# Reading the interface between a minibinder and an HxlR-type protein

The target is an HTH hxlR-type domain-containing protein from Bacteroidota: MSSPQACNAYLRPVRDAMDVLGGKWKIPIIMLLSLKERRFKEIQREIGVTAKVLSQELKDLESHELVRRTVFDTVPISVEYALTDYGRTLERVIGEIRQWGVLHRERILEHS

The starting design is a minibinder of 74 residues: PPSPKMSDDDFEELGEEFLRIARSGAGEDERVAAIAERVREAALRFPDDFDLDAFIAYHADDPEVLELLLAARR

Co-folded model of the target and the binder:
């Protein structure tokens, strides 16, 4: 980090990641979908978010090609969300975030 | 410039309206037309925030509503 240009180039990938993954709900959604595909109301029930907020979060994740929505032509019709192959590249990152969260929570409980 | 945002209440009201239309007892063509009219009204009221695909996903457990929404998407 010997110049402003070098410092900006070093930080840019982190800003790009946060532009995509930022917010309260995107990482929990990706985590749920890494375990299995899910229907909208399954996701909503598991993370405890309003339908409008969930719809916006899923639209954002689809726009970054991390999540796909599939309409199955069954009887009855079925609609599912799943991670794309690109979305699965985040599994290691999310695992590390979870692991750090476990350590941090233990620290908070020790200082209560 | 910011456009109007669809609130949680707006979303739920419209979702309930789709359900009421689907269960109205009207013929299929009449119900498709009524849903298409409400979709158009919502898209005009919330031009940057209305997302029909969100309602398709939300109503996935209501096949009658879902099929009408899919028909109205055209």

The site on the target has several neighbouring parts. Thr50 leads into a helix bearing Ala51, Lys52, Val53, Ser55, Gln56 and Lys59. Arg39 leads into another bearing Phe40, Lys41 and Gln44. Strands supply Arg69, Val79 and Tyr81, and the loop between them holds Pro76 and Ile77. The surface thus mixes nonpolar patches with positive charges.

All structures and binding outcomes here come from computation, with nothing measured in a laboratory. Each variant is built from, and compared with, the best design so far, called the working design. Changes are always in the binder, and target residues are identified as such.

## The amino-terminal region and helix 3

Problem. The variant p.Pro4Ser+p.Met6Leu+p.Arg20Glu alters the opening loop and helix 1. Met6 rests against target Lys52, while Pro4 and Arg20 have no steady partner on the target. How does it compare with the start?

Solution. It ranks worse and is set aside. The complex cannot be modelled with confidence, so there are no new contacts to inspect. Replacing Met6 is a natural suspect, since it alone touches the target, but the three changes cannot be separated here.

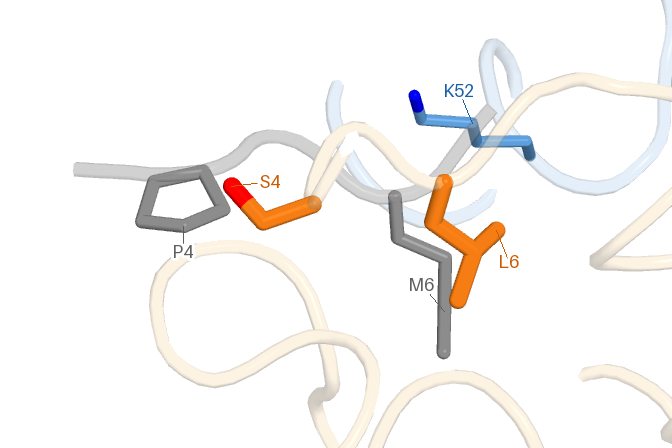
The changes p.Met6Leu and p.Pro4Ser near target Lys52, with old side chains in gray, new ones in orange and the target's residues in blue. Throughout, dashed lines are the polar contacts of just the one model drawn; some don't hold up in repeat predictions, and the text doesn't count them.

Problem. Asp53, in helix 3, lies against target Arg69 and forms a salt bridge with it. What follows from p.Asp53Asn, which keeps the size and removes the charge?

Solution. The variant is predicted to bind far more tightly and becomes the working design. Asn53 stays against target Arg69 and hydrogen-bonds to it, while the backbone of Ala60 gains a hydrogen bond to target Arg39. The amide may meet the arginine in a better geometry than the short aspartate allows, letting helix 3 settle along the site.

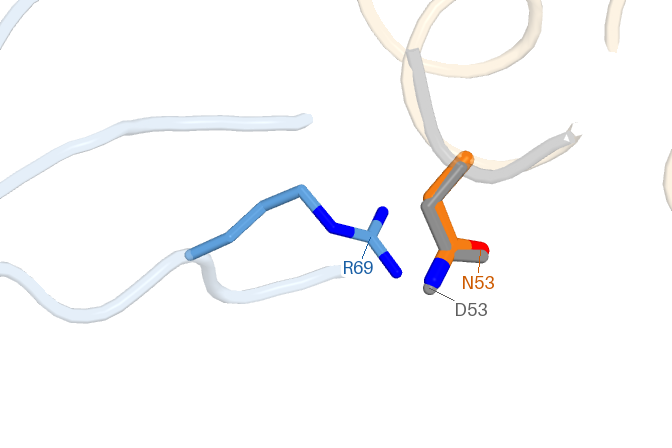
The change p.Asp53Asn beside target Arg69.

Problem. Phe11, in helix 1, presses on target Ala51 and Lys52. How does p.Phe11Ile, a swap of one hydrophobic residue for another, fare?

Solution. It ranks far worse, and Phe11 stays. No reliable placement of the binder emerges. Isoleucine is shorter and branches near the backbone, so it probably cannot cover the surface that the flat ring does.

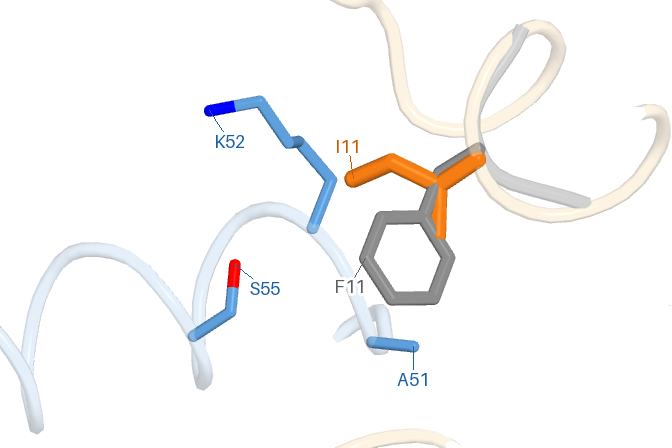
The p.Phe11Ile variant laid onto the earlier design's pose, with target Ala51, Lys52 and Ser55.

## Helix 4 and the target's Ile77 loop

Problem. In helix 4, Leu66 contacts target Ile77 and Val79, Glu67 grazes target Ile77, and Ala71 makes no lasting contact. What does p.Leu66Gly+p.Glu67Arg+p.Ala71Arg do?

Solution. It ranks far better, and all three changes join Asn53 in the working design. Gly66 and Arg67 only brush target Ile77, and Arg71 finds no steady partner. Ala57 now reaches target Val79, while Pro63 stops packing against target Pro76 and Ala60 loses its hydrogen bond to target Arg39. These contacts do not readily explain so large a gain. Less bulk at position 66 might let helix 3 sit closer, but no single change can take the credit.

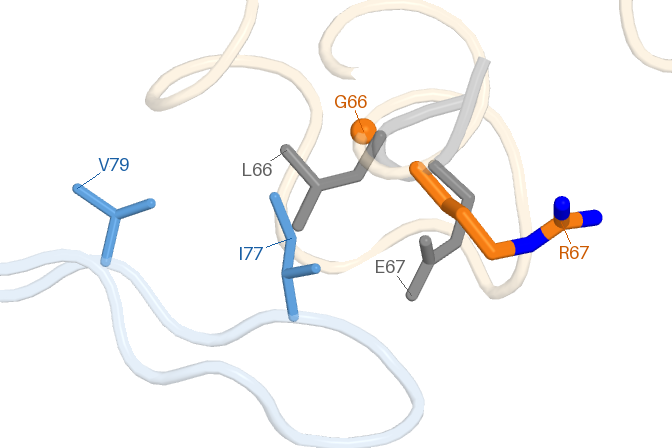
The changes p.Leu66Gly and p.Glu67Arg with target Ile77 and Val79.

## Around the target's Lys52 helix

Problem. The change p.Phe11Tyr adds a hydroxyl to the ring that covers target Ala51 and Lys52. What happens to predicted binding?

Solution. The variant is predicted to bind far more weakly and is dropped. Tyr11 keeps both contacts, and both it and Ala54 now pack against target Ser55. However, target Lys52 loses its packing with Met6 and its salt bridge with Asp49. Making room for the hydroxyl may shift the binder enough to loosen its hold around the lysine.

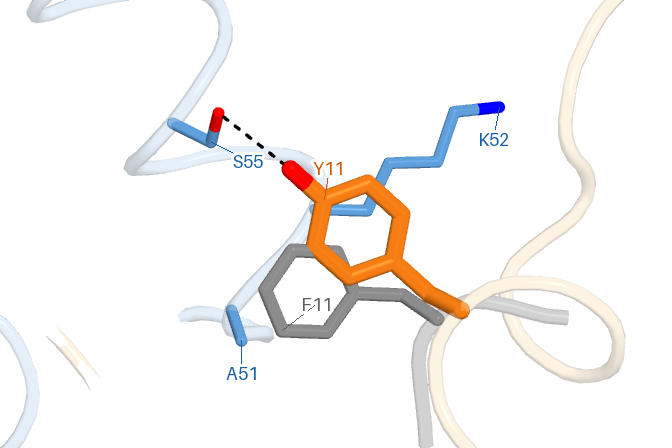
The change p.Phe11Tyr among target Ala51, Lys52 and Ser55.

Problem. Ala54, in helix 3, lightly touches target Ser55. Neither Ala26, in a loop, nor Val39, in helix 2, has a steady target contact. Where does p.Ala26Gly+p.Val39Ala+p.Ala54Ser rank?

Solution. It ranks worse, so the working design stands. Ser54 hydrogen-bonds to target Ser55, Phe11 packs against that same serine, and the Asp48 backbone hydrogen-bonds to target Lys59. Against this, Asp51 comes near the like charge of target Glu62, and Leu70 loses its packing with target Ile77. Those costs may outweigh the new bonds, or the smaller residues at 26 and 39 may loosen the binder's fold.

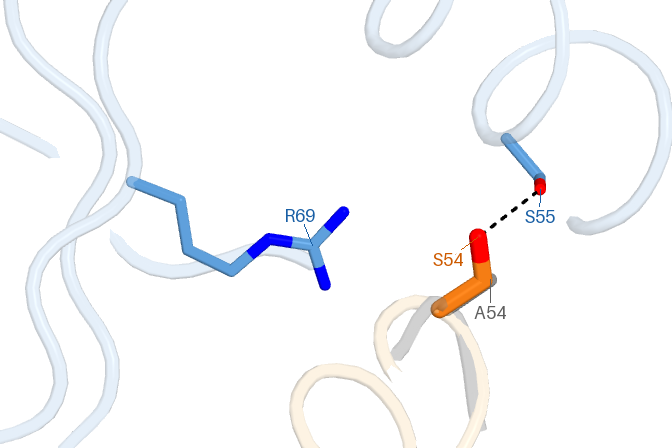
The change p.Ala54Ser with target Ser55 and Arg69.

Problem. Asp51, in the loop before helix 3, makes only glancing contact with target Lys59. What is the effect of p.Asp51Leu?

Solution. The variant ranks far worse and is discarded. It yields no trustworthy complex, and the faint original contact does not explain the loss. Aspartate just before a helix often stabilizes the first turn, so leucine may remove a structural support.

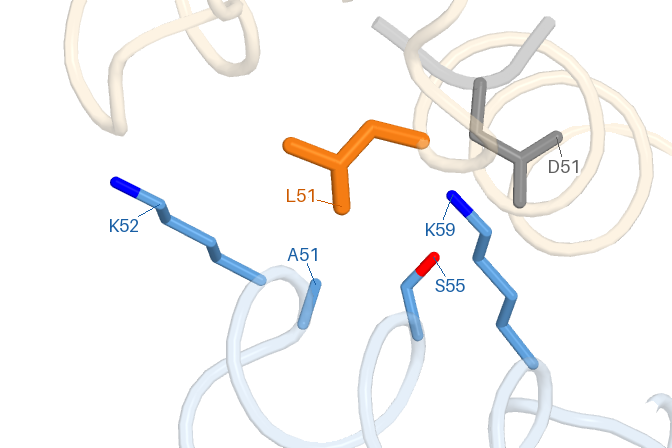
The change p.Asp51Leu near target Ala51, Lys52, Ser55 and Lys59.

Problem. Consider p.Phe11Tyr+p.Ile35Leu+p.Asp62Glu. Phe11 lies on target Ala51 and Lys52, Ile35 in helix 2 has no steady target partner, and the loop residue Asp62 skims target Pro76. How does the combination fare?

Solution. It is predicted to bind far more weakly and is not kept. Leu35 stays out of the interface, and Glu62 grazes target Lys41 and Pro76. Tyr11 and Ala54 again pick up target Ser55, while Met6 and Asp49 lose their hold on target Lys52. This repeats the pattern of tyrosine alone, which is probably enough to account for the result.

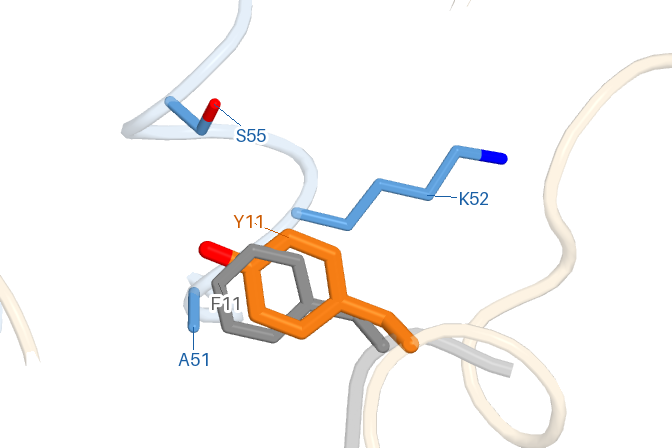
A view of p.Phe11Tyr with target Ala51, Lys52 and Ser55.

Problem. In p.Phe11Tyr+p.Leu44Arg+p.Asp48Glu, the ring on target Ala51 and Lys52 changes along with Leu44, a helix 2 residue without steady target contact, and Asp48, a loop residue that brushes target Lys59. What is the outcome?

Solution. This variant also ranks far worse and is left behind. Neither Arg44 nor Glu48 engages the target steadily. Tyr11 keeps the ring's original contacts without adding target Ser55, yet the Met6 packing and Asp49 salt bridge still disappear. The feature shared by these tyrosine variants, and the likely cause, is therefore the disruption around target Lys52.

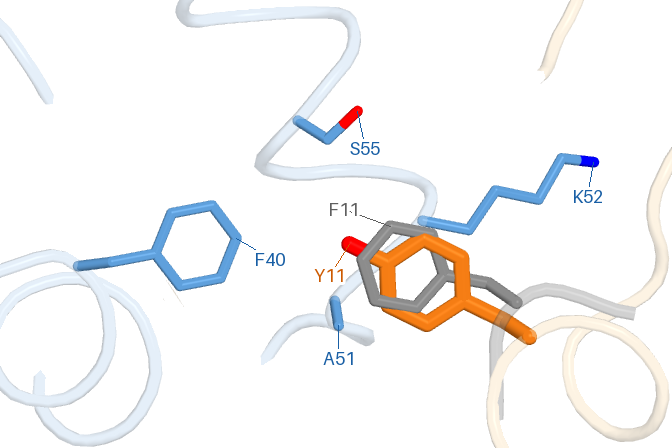
The change p.Phe11Tyr with target Phe40, Ala51, Lys52 and Ser55.

## The binder's loops and helix 1

Problem. Asp62, between helices 3 and 4, just reaches target Pro76. What does p.Asp62Glu do on its own?

Solution. It ranks about the same, and the working design keeps Asp62. The longer side chain only skims target Lys41 and Pro76, suggesting a peripheral position where either acid serves. This supports tyrosine as the cause of the loss in the earlier combination containing Glu62.

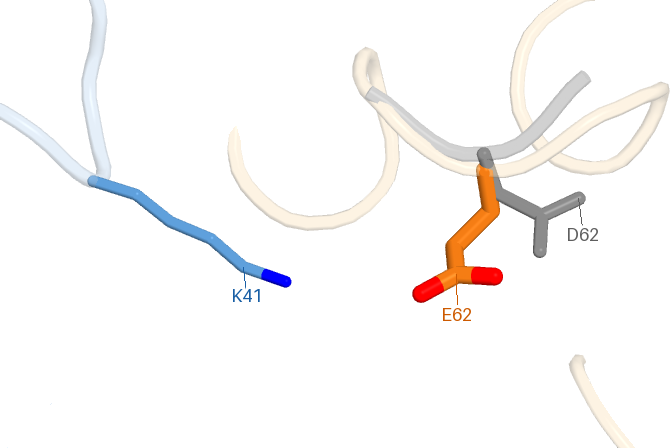
The change p.Asp62Glu beside target Lys41.

Problem. The loop residue Asp49 forms a salt bridge with target Lys52. How does the design respond to p.Asp49Lys?

Solution. It is predicted to bind far more weakly, so Asp49 remains. The salt bridge is gone, and Lys49 merely grazes target Gln56. Ala54 gains packing with target Ser55, but Met6 slips off target Lys52. Reversing the charge probably turns attraction into repulsion and unsettles the neighbouring contacts.

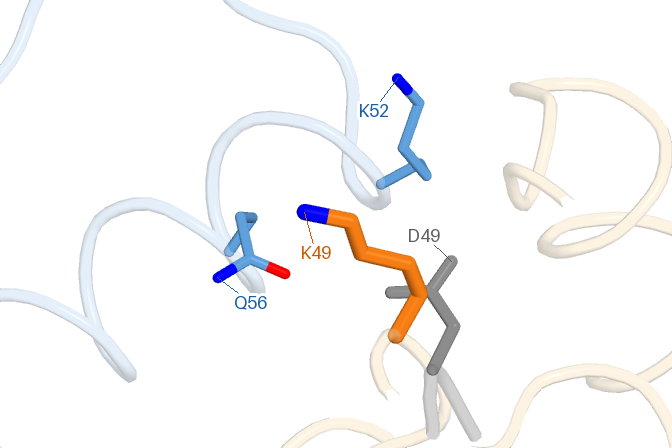
The change p.Asp49Lys with target Lys52 and Gln56.

Problem. Ser7, in the opening loop, brushes target Lys52. Ala60, in helix 3, sits against target Val79, and Gly66 lightly touches target Ile77. Where does p.Ser7Asp+p.Ala60Ile+p.Gly66Ser rank?

Solution. It ranks far worse, and none of its changes is kept. The binder's position becomes uncertain. Larger residues at 60 and 66 could crowd target Val79 and Ile77, although the new charge at 7 cannot be ruled out.

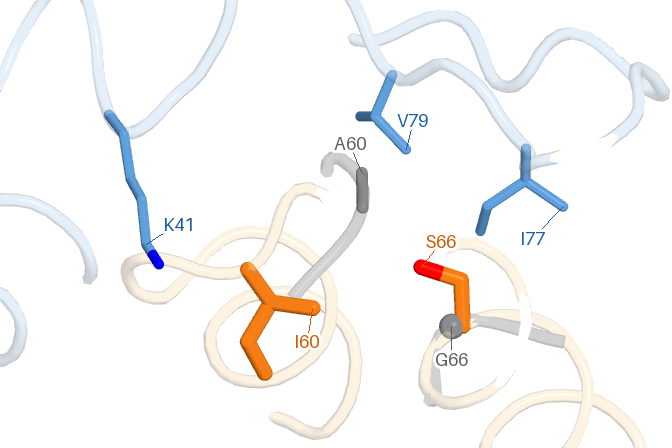
The changes p.Ala60Ile and p.Gly66Ser, overlaid on the earlier design's pose, with target Lys41, Ile77 and Val79.

Problem. The change p.Phe11Leu replaces the ring on target Ala51 and Lys52 with a nonpolar side chain that branches farther out than isoleucine. How does it perform?

Solution. The variant is predicted to bind far more weakly, and phenylalanine is retained. Leu11 packs against target Lys52 but no longer against target Ala51. Met6 loses its contact with target Lys52, and Asp8 loses both its packing and its hydrogen bond with target Thr50. Hydrophobicity alone seems insufficient, and the ring's shape probably positions this whole end of the binder.

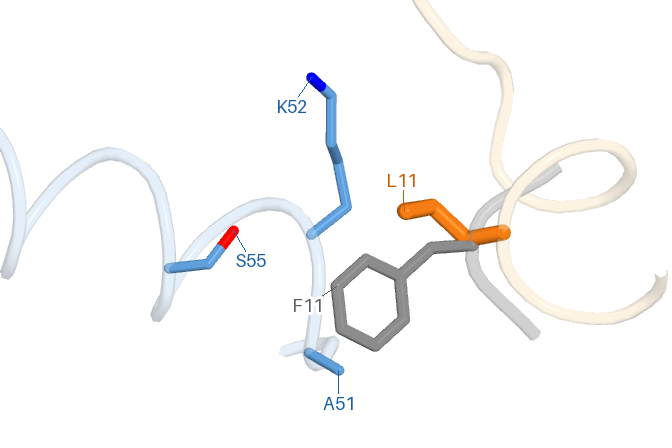
The change p.Phe11Leu among target Ala51, Lys52 and Ser55.

Problem. Asp8, in helix 1, rests on target Thr50 and hydrogen-bonds to it. Asp51 grazes target Lys59, and Ala54 grazes target Ser55. What comes of p.Asp8Thr+p.Asp51Glu+p.Ala54Leu?

Solution. It ranks far worse and is set aside. Without a dependable model of the complex, the cause stays open. Threonine may miss the hydrogen bond, glutamate may alter the entry to helix 3, or leucine may be too bulky beside target Ser55.

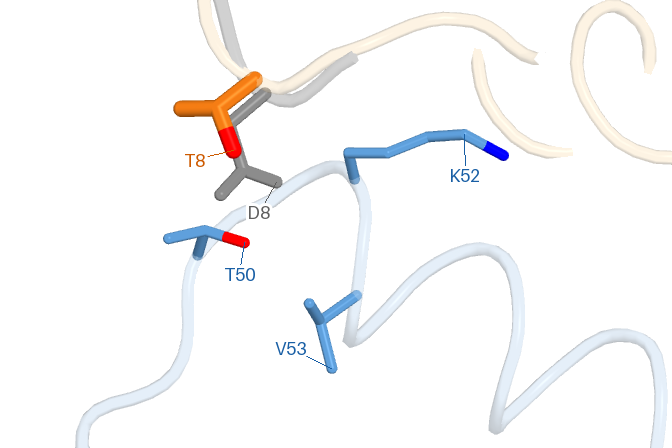
The change p.Asp8Thr, superposed on the earlier design's pose, with target Thr50, Lys52 and Val53.

Problem. Met6 lies along target Lys52. What does p.Met6Gln, which is similar in length but polar, do?

Solution. The variant ranks far worse, leaving Met6 in place. No convincing bound arrangement is found. This isolated change suggests that methionine's flexible, nonpolar chain suits the hydrocarbon stem of the lysine. That would also fit the earlier variant with branched leucine here, though it carried other changes.

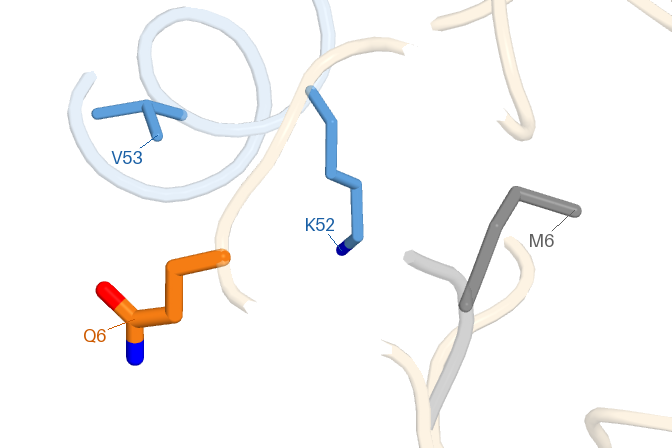
The p.Met6Gln variant laid onto the earlier design's pose, with target Lys52 and Val53.

## Helix 3 and the target's strands

Problem. Ala57, in helix 3, contacts target Phe40, Val79 and Tyr81. How does p.Ala57Met, with its longer hydrophobic side chain, fare?

Solution. It is predicted to bind far more weakly and is not adopted. The binder can no longer be placed with confidence. Alanine probably fills the available space already, so methionine would push helix 3 away from the target.

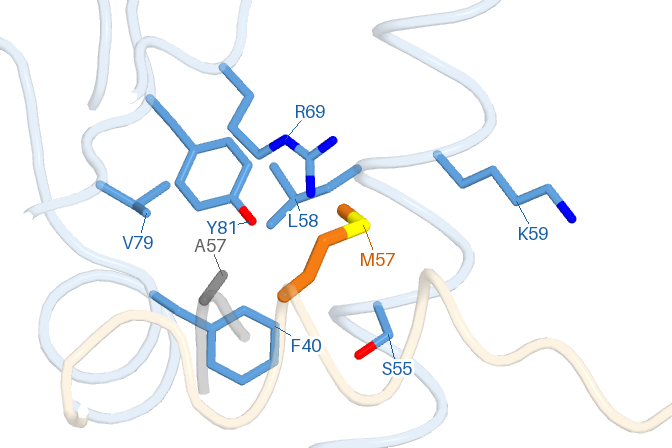
The change p.Ala57Met with surrounding target residues, including Phe40, Val79 and Tyr81.

Problem. Asn53 rests against target Arg69 and hydrogen-bonds to it. What happens with p.Asn53Glu, which returns a negative charge on a longer side chain?

Solution. The ranking is essentially unchanged, and Asn53 stays. Glu53 packs against target Arg69 and forms a salt bridge with it. Negative charge itself is therefore unlikely to be the drawback of the original aspartate. Reach or geometry is more plausible, although the two acids appear in designs that differ in helix 4.

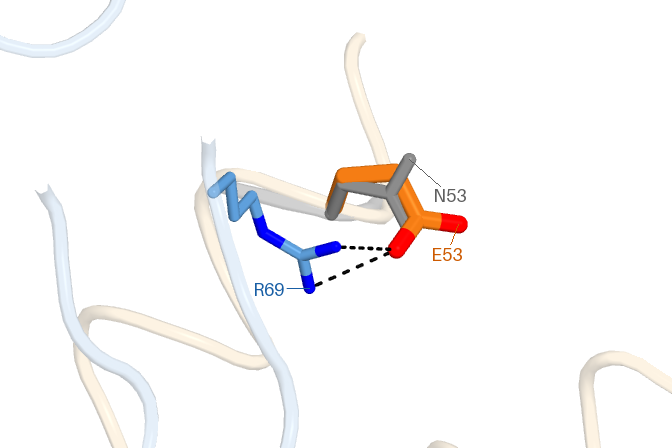
The change p.Asn53Glu beside target Arg69.

## The whole interface

The best design overall carries p.Asp53Asn+p.Leu66Gly+p.Glu67Arg+p.Ala71Arg. It ranks far better than the start, and its interface is predicted with confidence.

Its sequence is: PPSPKMSDDDFEELGEEFLRIARSGAGEDERVAAIAERVREAALRFPDDFDLNAFIAYHADDPEVGRLLLRARR

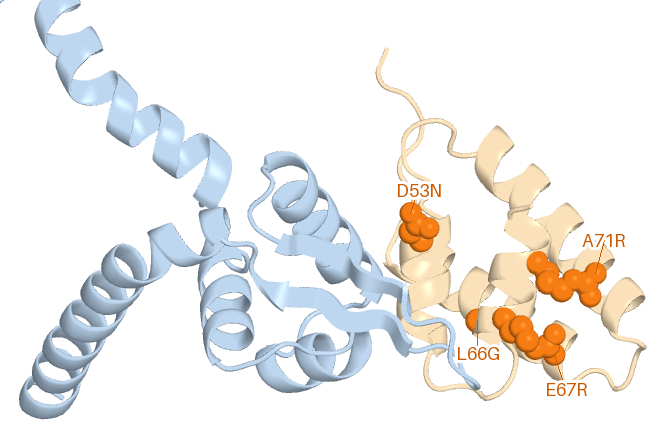
The final complex, with the target in pale blue, the binder in pale orange and side chains that differ from the start as orange spheres.

The predictions favor a binder that surrounds target Lys52 with a flexible nonpolar chain at Met6, a plain aromatic ring at Phe11 and a negative charge at Asp49. Along helix 3, they favor asparagine or glutamate at 53, facing target Arg69, and a small residue at 57, against target Phe40, Val79 and Tyr81. Aspartate is preferred to leucine at 51 despite its slight contact. In helix 4, Gly66, Arg67 and Arg71 are favored as a group.

Other modelled contacts have no isolated test: Asp8 with target Thr50, Tyr58 with target Phe40, Lys41 and Ala51, Ala60 with target Val79, Asp61 with target Arg39, and Leu70 with target Ile77.

The predictions argue against tyrosine, leucine or isoleucine at 11, glutamine at 6, a positive charge at 49 and added bulk at 57. Extra contacts with target Ser55 appear only in variants that rank worse, so they seem a poor trade for the existing hold on target Lys52 or Ile77.